# Mutations in a minibinder against a Pararhodobacter MarR regulator

The binder covered a surface of helices, loops and a short stretch of strand on a MarR family transcriptional regulator from Pararhodobacter. This surface combined small polar and hydrophobic side chains with several positively charged ones.

Target sequence: MDYWFTDSLPYLLNRAGVALGETFSRRIARYDVTLPMYRVLAILRQTGPKSLGELSSLVSVEMSTLSRMIGTMAKAGQVTRIRPPENGRVVSIEITAKGAALADELMQIAMQFERGILGDMDAAAAEELKTLLRQISQRIDRL

Starting minibinder, 79 residues: SKKEKLKKLIDSGDDYLFDSFVLIDDLLDDYDVPEDLIKEYISKFNEYMKDGEYSDEEDKDLKSLARKILKEIEEQENQ

Folding the sequences together gives this model.
């Protein structure tokens, strides 16, 4: 079996992932939104309120970094904190109407960006690629 | 004020470590708090808040550090 490092799965995924993140970050920079902030907005917009612990895991940042980001986003009116009356230790984050509008605009940019990347790729092939990537993630989690 | 809000959070006994962190982080722009104290606070915040869940002992420890930071800020305002 021939194994070429630049054809390896870890190399290909990392290279594409880094390029995607860097290019998309530049496209949204004029909104004063970093890539991690966009991910928070998108997650909250599409899935509803999330605890700080859930967000930290989903965005893969340390809690201090996330807390600073949320503070900045709350100051900008994009999110609010929800504190269950029975347990003040649980902090959940909810998107505001302003944050939702921003998330919708950024997701339109993200969809246009994805269409540009896929170009003339067959739609069935693009969906199969996503299915395979989801399967790969599940297989890695079981290692 | 931010200082007064921080004092209220710490003194209330409510579990608002996130809010305390955000207020402290904002206040640190305006005060010369010892770097070792800031580093200890951030390090323990990351450790204890990792999953968004913490014990009574971790809560007490972080609040103790937050009180030390508040004391530094108060001393600088009185100078």
């Amino acid at each position: 079996m021939d194994y070429w490092f630049t054809d390896s799965l870890p190399y290909l995924l990392n290279r594409a992932g880094v390029a995607l993140g860097e290019t998309f970050s530049r496209r949204i920079a004029r909104y004063d939104v970093t890539l991690p902030m966009y991910r928070v907005l998108a997650i909250l917009r599409q899935t509803g309120p999330k605890s700080l612990g859930e967000l930290s895991s989903l965005v893969s940042v340390e809690m201090s970094t996330l807390s600073r980001m949320i503070g900045t986003m709350a100051k900008a009116g994009q999110v609010t904190r929800i504190r269950p009356p029975e347990n003040g230790r649980v902090v959940s984050i909810e998107i505001t109407a302003k944050g939702a509008a921003l998330a919708d605009e950024l997701m339109q940019i993200a969809m246009q960006f994805e269409r540009g990347i896929l170009g003339d790729m067959d739609a069935a092939a693009a969906e199969e690629l996503k299915t395979l990537l989801r399967q790969i993630s599940q297989r890695i989690d079981r290692l | 004020s931010k200082k007064e809000k921080l004092k209220k959070l710490i003194d209330s006994g409510d579990d608002y470590l996130f809010d305390s962190f955000v207020l402290i982080d904002d206040l640190l722009d305006d005060y010369d708090v010892p770097e070792d104290l800031i580093k200890e606070y951030i390090s323990k915040f990351n450790e204890y808040m990792k999953d968004g869940e913490y014990s009574d002992e971790e809560d007490k420890d972080l609040k103790s550090l937050a009180r030390k930071i508040l004391k530094e800020i108060e001393e600088q305002e009185n100078q």

All structures were predicted, and each change in binding was judged by the prediction model's score for the interface rather than by experiment. Every variant was built on and compared with the parent, meaning the best design up to that point.

## D26N

D26N came out behind the starting design in the prediction. In the binder's second helix, Asp26 had formed a salt bridge with the target's Lys75. Asparagine has a similar shape but no charge, so losing that attraction was a plausible cause, although the variant could not be placed reliably on the target.

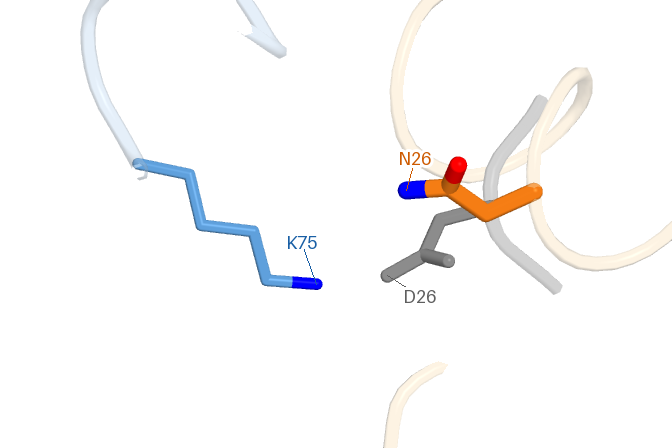
D26N beside the target's Lys75, with the old side chain in gray, the new one in orange and target residues in blue. Here and below, any dashes link polar atoms that lie close in one sampled model; some don't hold up in repeat predictions, and the text doesn't count them.

## D51E

The loop mutation D51E was inferior by the score. Binder Asp51 had only grazed the target's Gly53, and glutamate kept the charge while adding a methylene group. No dependable complex emerged, and so faint an original contact did not explain the result.

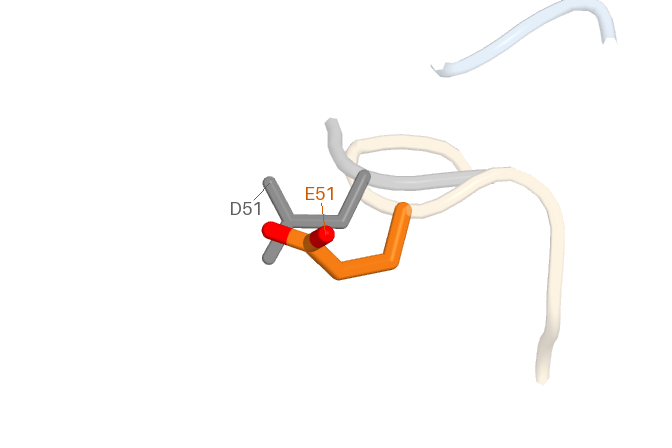
D51E, with no target residue near enough to be drawn.

## F21Y

With F21Y, the modelled interface deteriorated sharply. Phe21, in the binder's second helix, had rested against the target's Ser64 and Ser67. Tyrosine's extra hydroxyl may have lacked room or a hydrogen-bonding partner there, but the variant's placement was too uncertain to tell.

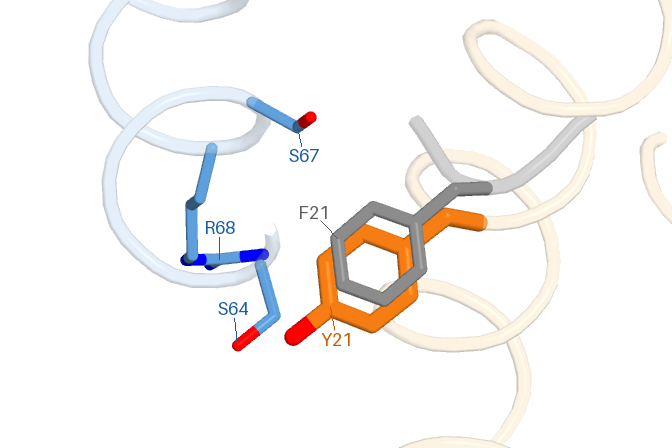
F21Y with the target's Ser64, Ser67 and Arg68.

## D19E/S20Q/N46D

D19E/S20Q/N46D was superior by the score and became the parent. In the binder's second helix, Asp19 had formed salt bridges with the target's Arg81 and Arg83, whereas Glu19 paired only with Arg83. Neither serine nor glutamine at binder position 20 made a lasting contact.

In the third helix, Asp46 preserved Asn46's packing on the target's Glu62 and Ser64 and its hydrogen bonds to the Ser64 side chain and backbone. It also gained one to the backbone of the target's Met63. A carboxylate is a good acceptor for backbone amides, which may have offset the like charge of nearby Glu62. None of the three mutations was tested alone, so the gain could not be assigned.

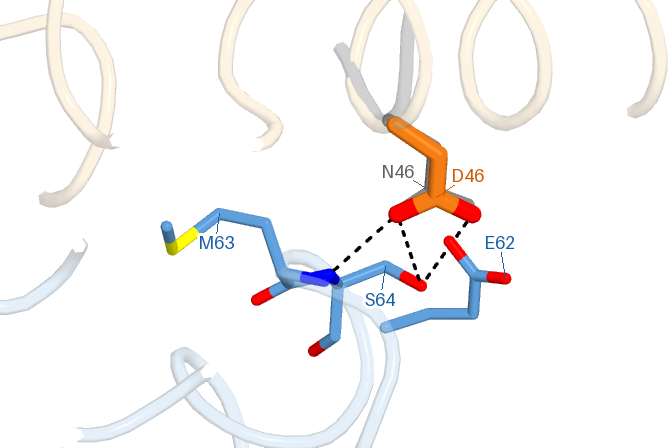
N46D with the target's Glu62, Met63 and Ser64.

## D15S/F21H/F45V

D15S/F21H/F45V fell far behind the parent in the prediction. The binder's loop residue Asp15 had packed and formed a salt bridge with the target's Arg89, while its backbone hydrogen-bonded to Arg83. Binder Phe21 had covered the target's Ser64, Ser67 and Arg68, and Phe45, in the third helix, had covered Met63, Ser64 and Ser67.

The variant removed a charge and replaced both phenyl rings with smaller groups, one of them polar. It had no credible docked structure, and any of these changes could have contributed.

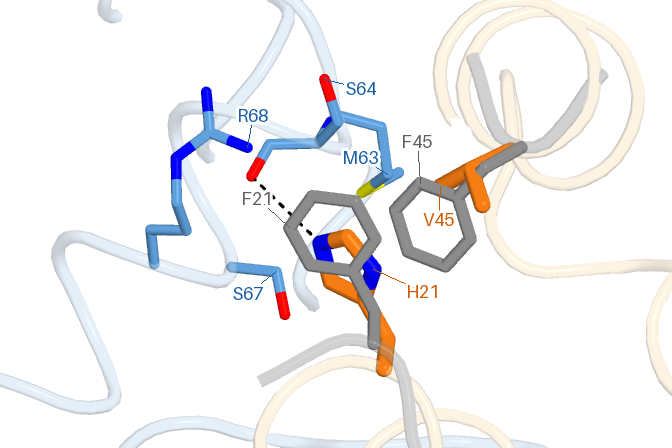
F21H and F45V with the target's Met63, Ser64, Ser67 and Arg68.

## D26N on the updated parent

On this parent too, D26N was expected to hurt binding. Binder Asn26 made a hydrogen bond to the target's Lys75 in place of the salt bridge, and binder Asp46 stopped packing on the target's Glu62. The two D26N results together suggested that a neutral polar group was an incomplete substitute for a negative charge opposite this lysine.

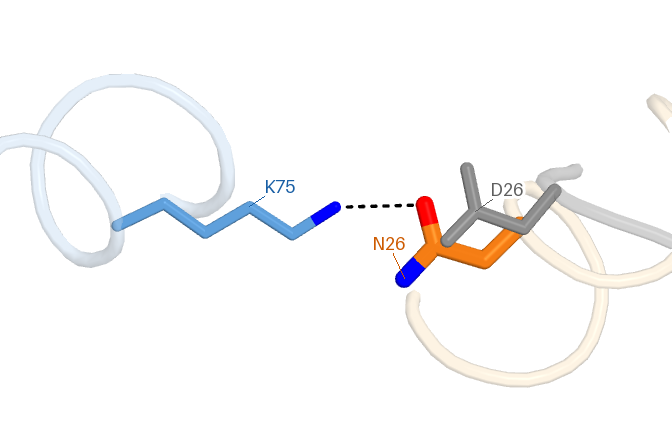
D26N with the target's Lys75.

## D25F/D56E/D59F

The modelled interface deteriorated with D25F/D56E/D59F. At position 25 in the binder's second helix, phenylalanine still packed on the target's Arg68 but could not reproduce the aspartate's salt bridge. In the fourth helix, Glu56 retained the salt bridge to the target's Arg89, while Phe59 lost the marginal contact that Asp59 had made with it. Binder Phe21 also ceased packing on the target's Ser67. Removing two acids from a basic surface was a reasonable, though untested, explanation.

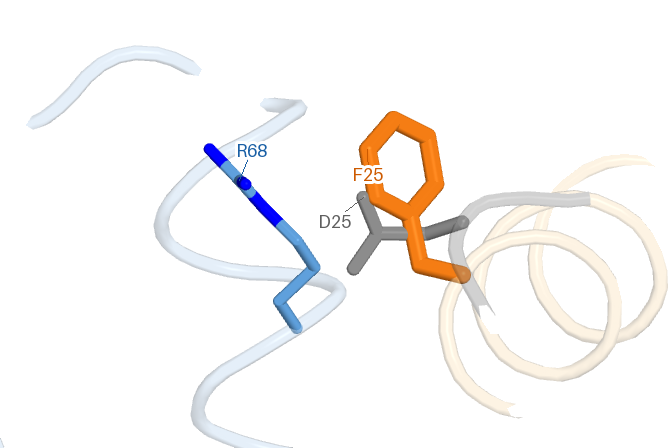
D25F with the target's Arg68.

## F21Y on the updated parent

F21Y was again markedly inferior by the score. Binder Phe21 had been packing on the target's Ser64, Ser67 and Arg68, and the tyrosine variant once more lacked a trustworthy binding mode. The same result in two backgrounds pointed to the hydroxyl itself being poorly tolerated.

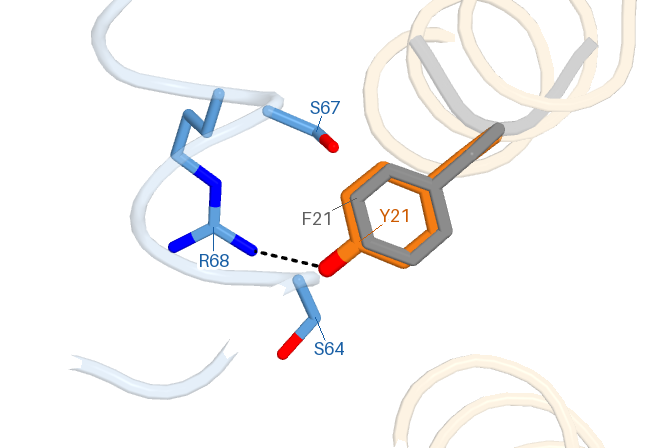
F21Y shown against the target's Ser64, Ser67 and Arg68.

## F45Y

F45Y improved the modelled interface and was carried forward. In the binder's third helix, Tyr45 maintained the ring's packing on the target's Met63, Ser64 and Ser67 and added a hydrogen bond to Ser67. That bond probably accounted for the gain. The substitution disfavored at position 21 thus suited position 45, where the hydroxyl had a partner within reach.

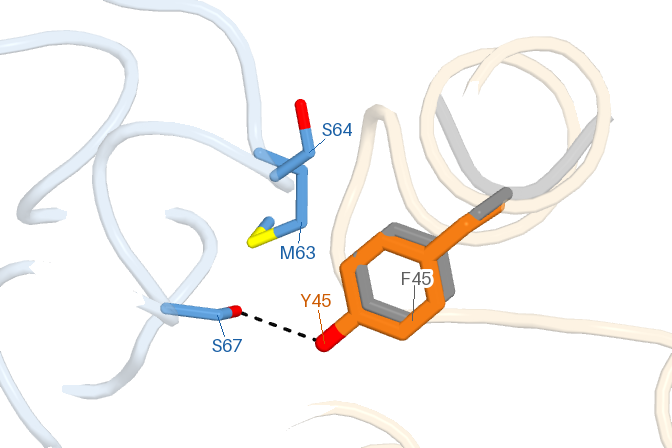
F45Y with the target's Met63, Ser64 and Ser67.

## F21M

F21M was about level with the parent by the score and was not retained. Binder Met21 packed on the target's Ser64 but not on Ser67, while neighboring binder Val22 gained contact with the target's Gly71. Position 21 apparently did not require a ring, since a flexible nonpolar side chain served about as well.

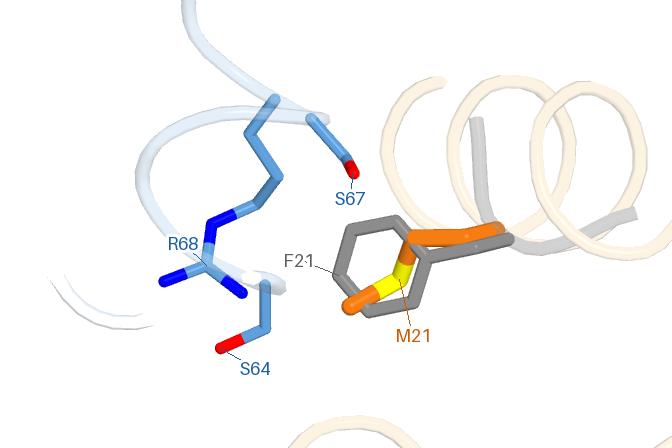
F21M with the target's Ser64, Ser67 and Arg68.

## D15Q/F18H/S55W

D15Q/F18H/S55W was expected to hurt binding considerably. Binder Gln15 kept the backbone hydrogen bond to the target's Arg83 and the packing on Arg89, but lost the salt bridge. In the second helix, His18 touched the same target residues as Phe18 had (Leu52, Ser67, Ile70, Arg81 and Val91) and added hydrogen bonds to Ser67 and Arg81.

At binder loop position 55, tryptophan only brushed the target's Arg89, as serine had. Adjacent Tyr54 lost its packing and backbone hydrogen bond to that arginine, although binder Val22 reached the target's Gly71. The new hydrogen bonds did not rescue the variant. Placing a polar ring in a largely hydrophobic pocket and loosening the hold on Arg89 were both possible causes.

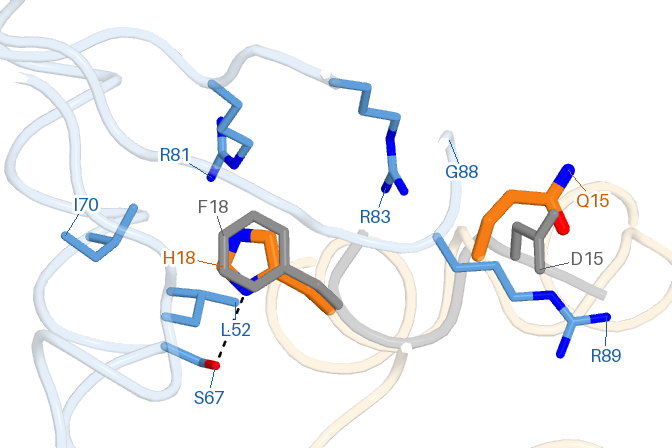
F18H and D15Q with the target's Leu52, Ser67, Ile70, Arg81, Arg83, Gly88 and Arg89.

## K3P

K3P came out ahead in the prediction and gave the new parent. Position 3, at the start of the binder's first helix, had no persistent target contact as lysine or proline. Elsewhere in the binder, Asp14 took over the packing and salt bridge with the target's Arg89 from Asp15, and Val22 packed on the target's Gly71.

Proline often fits the first turn of a helix, and the mutation also removed a positive charge from a binder facing a basic surface. Either effect would have been indirect, and the contacts did not settle the cause.

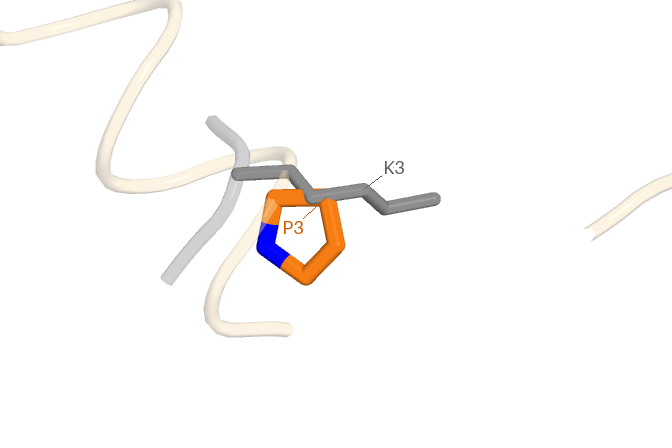
K3P, with no target residue close enough to show.

## D25E/Y45I/D51E

D25E/Y45I/D51E was far inferior by the score. In the parent, binder Asp25 had packed and paired with the target's Arg68, and Tyr45 had covered Met63, Ser64 and Ser67 while hydrogen-bonding to Ser67. Binder Asp51 by now made hydrogen bonds to the target's Ser51 and the Gly53 backbone.

The variant's position on the target was unresolved. Isoleucine lacks both the ring and the hydroxyl of tyrosine, but D51E had already been unfavorable alone, so Y45I could not be singled out.

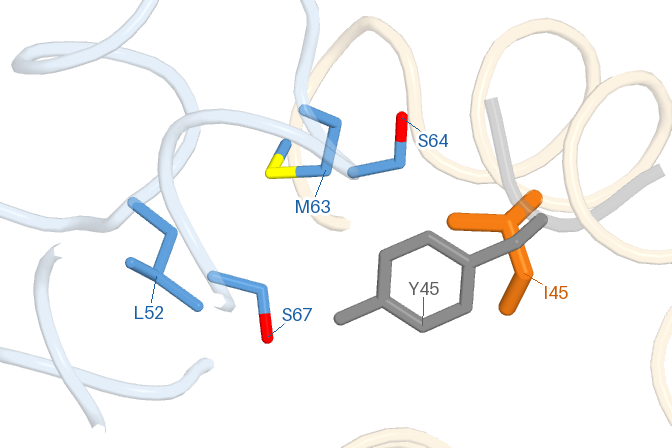
Y45I with the target's Leu52, Met63, Ser64 and Ser67.

## D51T

With D51T, the modelled interface deteriorated. Binder Thr51 lost the hydrogen bonds to the target's Ser51 and Gly53, leaving only a glancing contact with Gly53. The packing and salt bridge with the target's Arg89 returned from binder Asp14 to Asp15, and binder Glu19 gained packing on the target's Arg81. As glutamate had also fared worse, position 51 seemed to favor both the length and the carboxylate of aspartate.

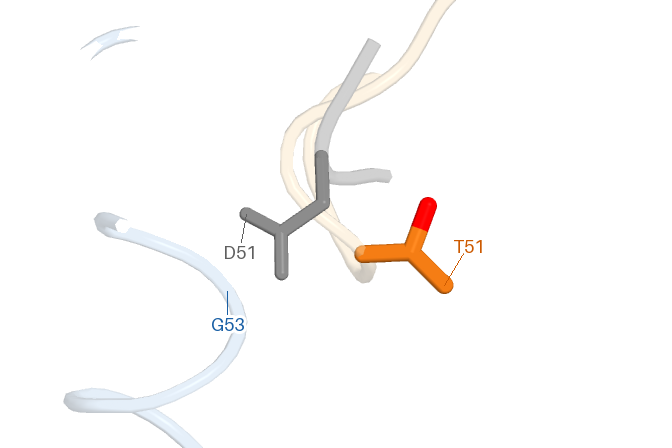
D51T with the target's Gly53, the old binder overlaid on the new pose.

## F18A/S55D/D56E

F18A/S55D/D56E came out a long way behind in the prediction. Binder Ala18 gave up the phenyl ring's packing in the pocket and scarcely reached the target's Leu52. Binder Asp55 remained at the fringe of the target's Arg89, and Glu56 lost its predecessor's salt bridge to that residue.

Binder Asp15 again replaced Asp14 on Arg89 and left the target's Gly88, while Glu19 packed on Arg81. The emptied pocket was the most obvious liability, though its effect was not isolated.

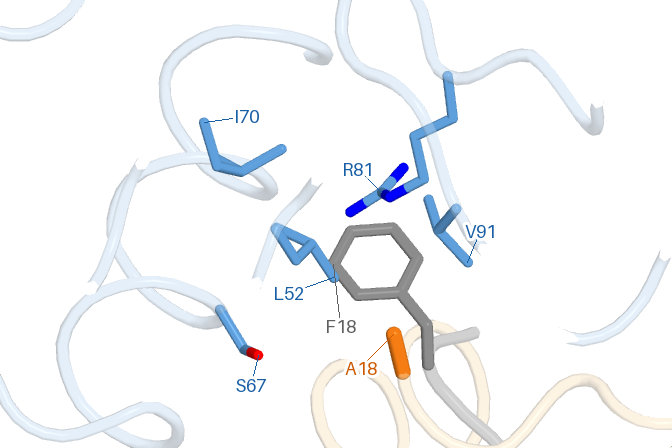
F18A with the target's Leu52, Ser67, Ile70, Arg81 and Val91.

## D25E

D25E left the modelled interface essentially unchanged, and the parent was kept. Binder Glu25 preserved both the packing and the salt bridge with the target's Arg68, while packing on the target's Arg89 shifted from binder Asp14 to Asp15. The long, flexible Arg68 side chain could presumably accommodate either acid. This also made D25E an unlikely main cause of the drop with D25E/Y45I/D51E.

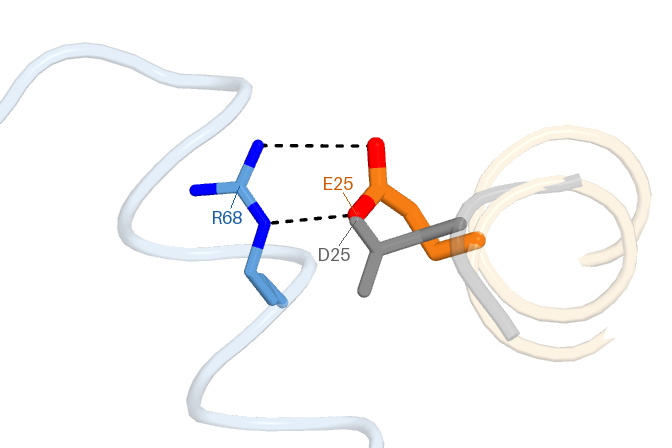
D25E with the target's Arg68.

## The best design

The best design carried K3P/D19E/S20Q/F45Y/N46D. It was far superior to the starting design by the score, and its interface was predicted with confidence.

Final sequence: SKPEKLKKLIDSGDDYLFEQFVLIDDLLDDYDVPEDLIKEYISKYDEYMKDGEYSDEEDKDLKSLARKILKEIEEQENQ

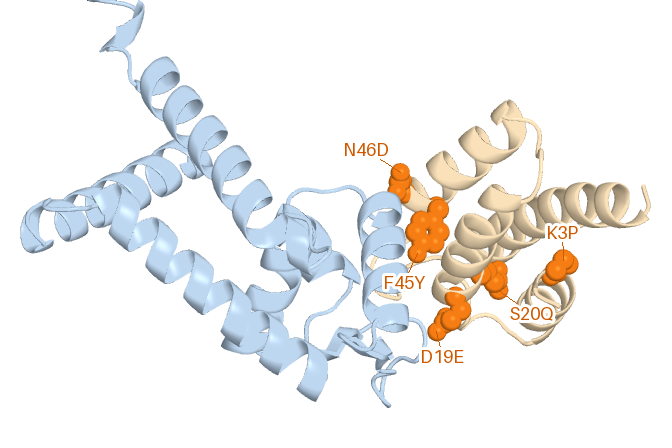
The final complex, with the target in pale blue, the binder in pale orange and side chains that differ from the start as orange spheres.

## What this target wants from a binder

The predictions favored a mostly nonpolar core. Binder Phe18 filled the pocket formed by the target's Leu52, Ser67, Ile70, Arg81 and Val91. Position 21 accepted phenylalanine or methionine against the target's Ser64, and position 45 preferred tyrosine, which packed on Met63 and hydrogen-bonded to Ser67.

Around this core, the favored design set acids against the target's basic residues: binder Glu19 against Arg81 and Arg83, aspartate or glutamate at 25 against Arg68, Asp26 against Lys75, and Asp56 with Asp14 or Asp15 against Arg89. Binder Tyr54 also held Arg89. Binder Asp46 and Asp51 hydrogen-bonded to the target's backbone and serines, and proline was preferred to lysine at position 3, away from the interface.

The predictions argued against tyrosine at binder position 21, asparagine at 26, and glutamate or threonine at 51. Histidine or alanine at 18 and valine or isoleucine at 45 also looked best avoided, although that evidence came only from combined mutations.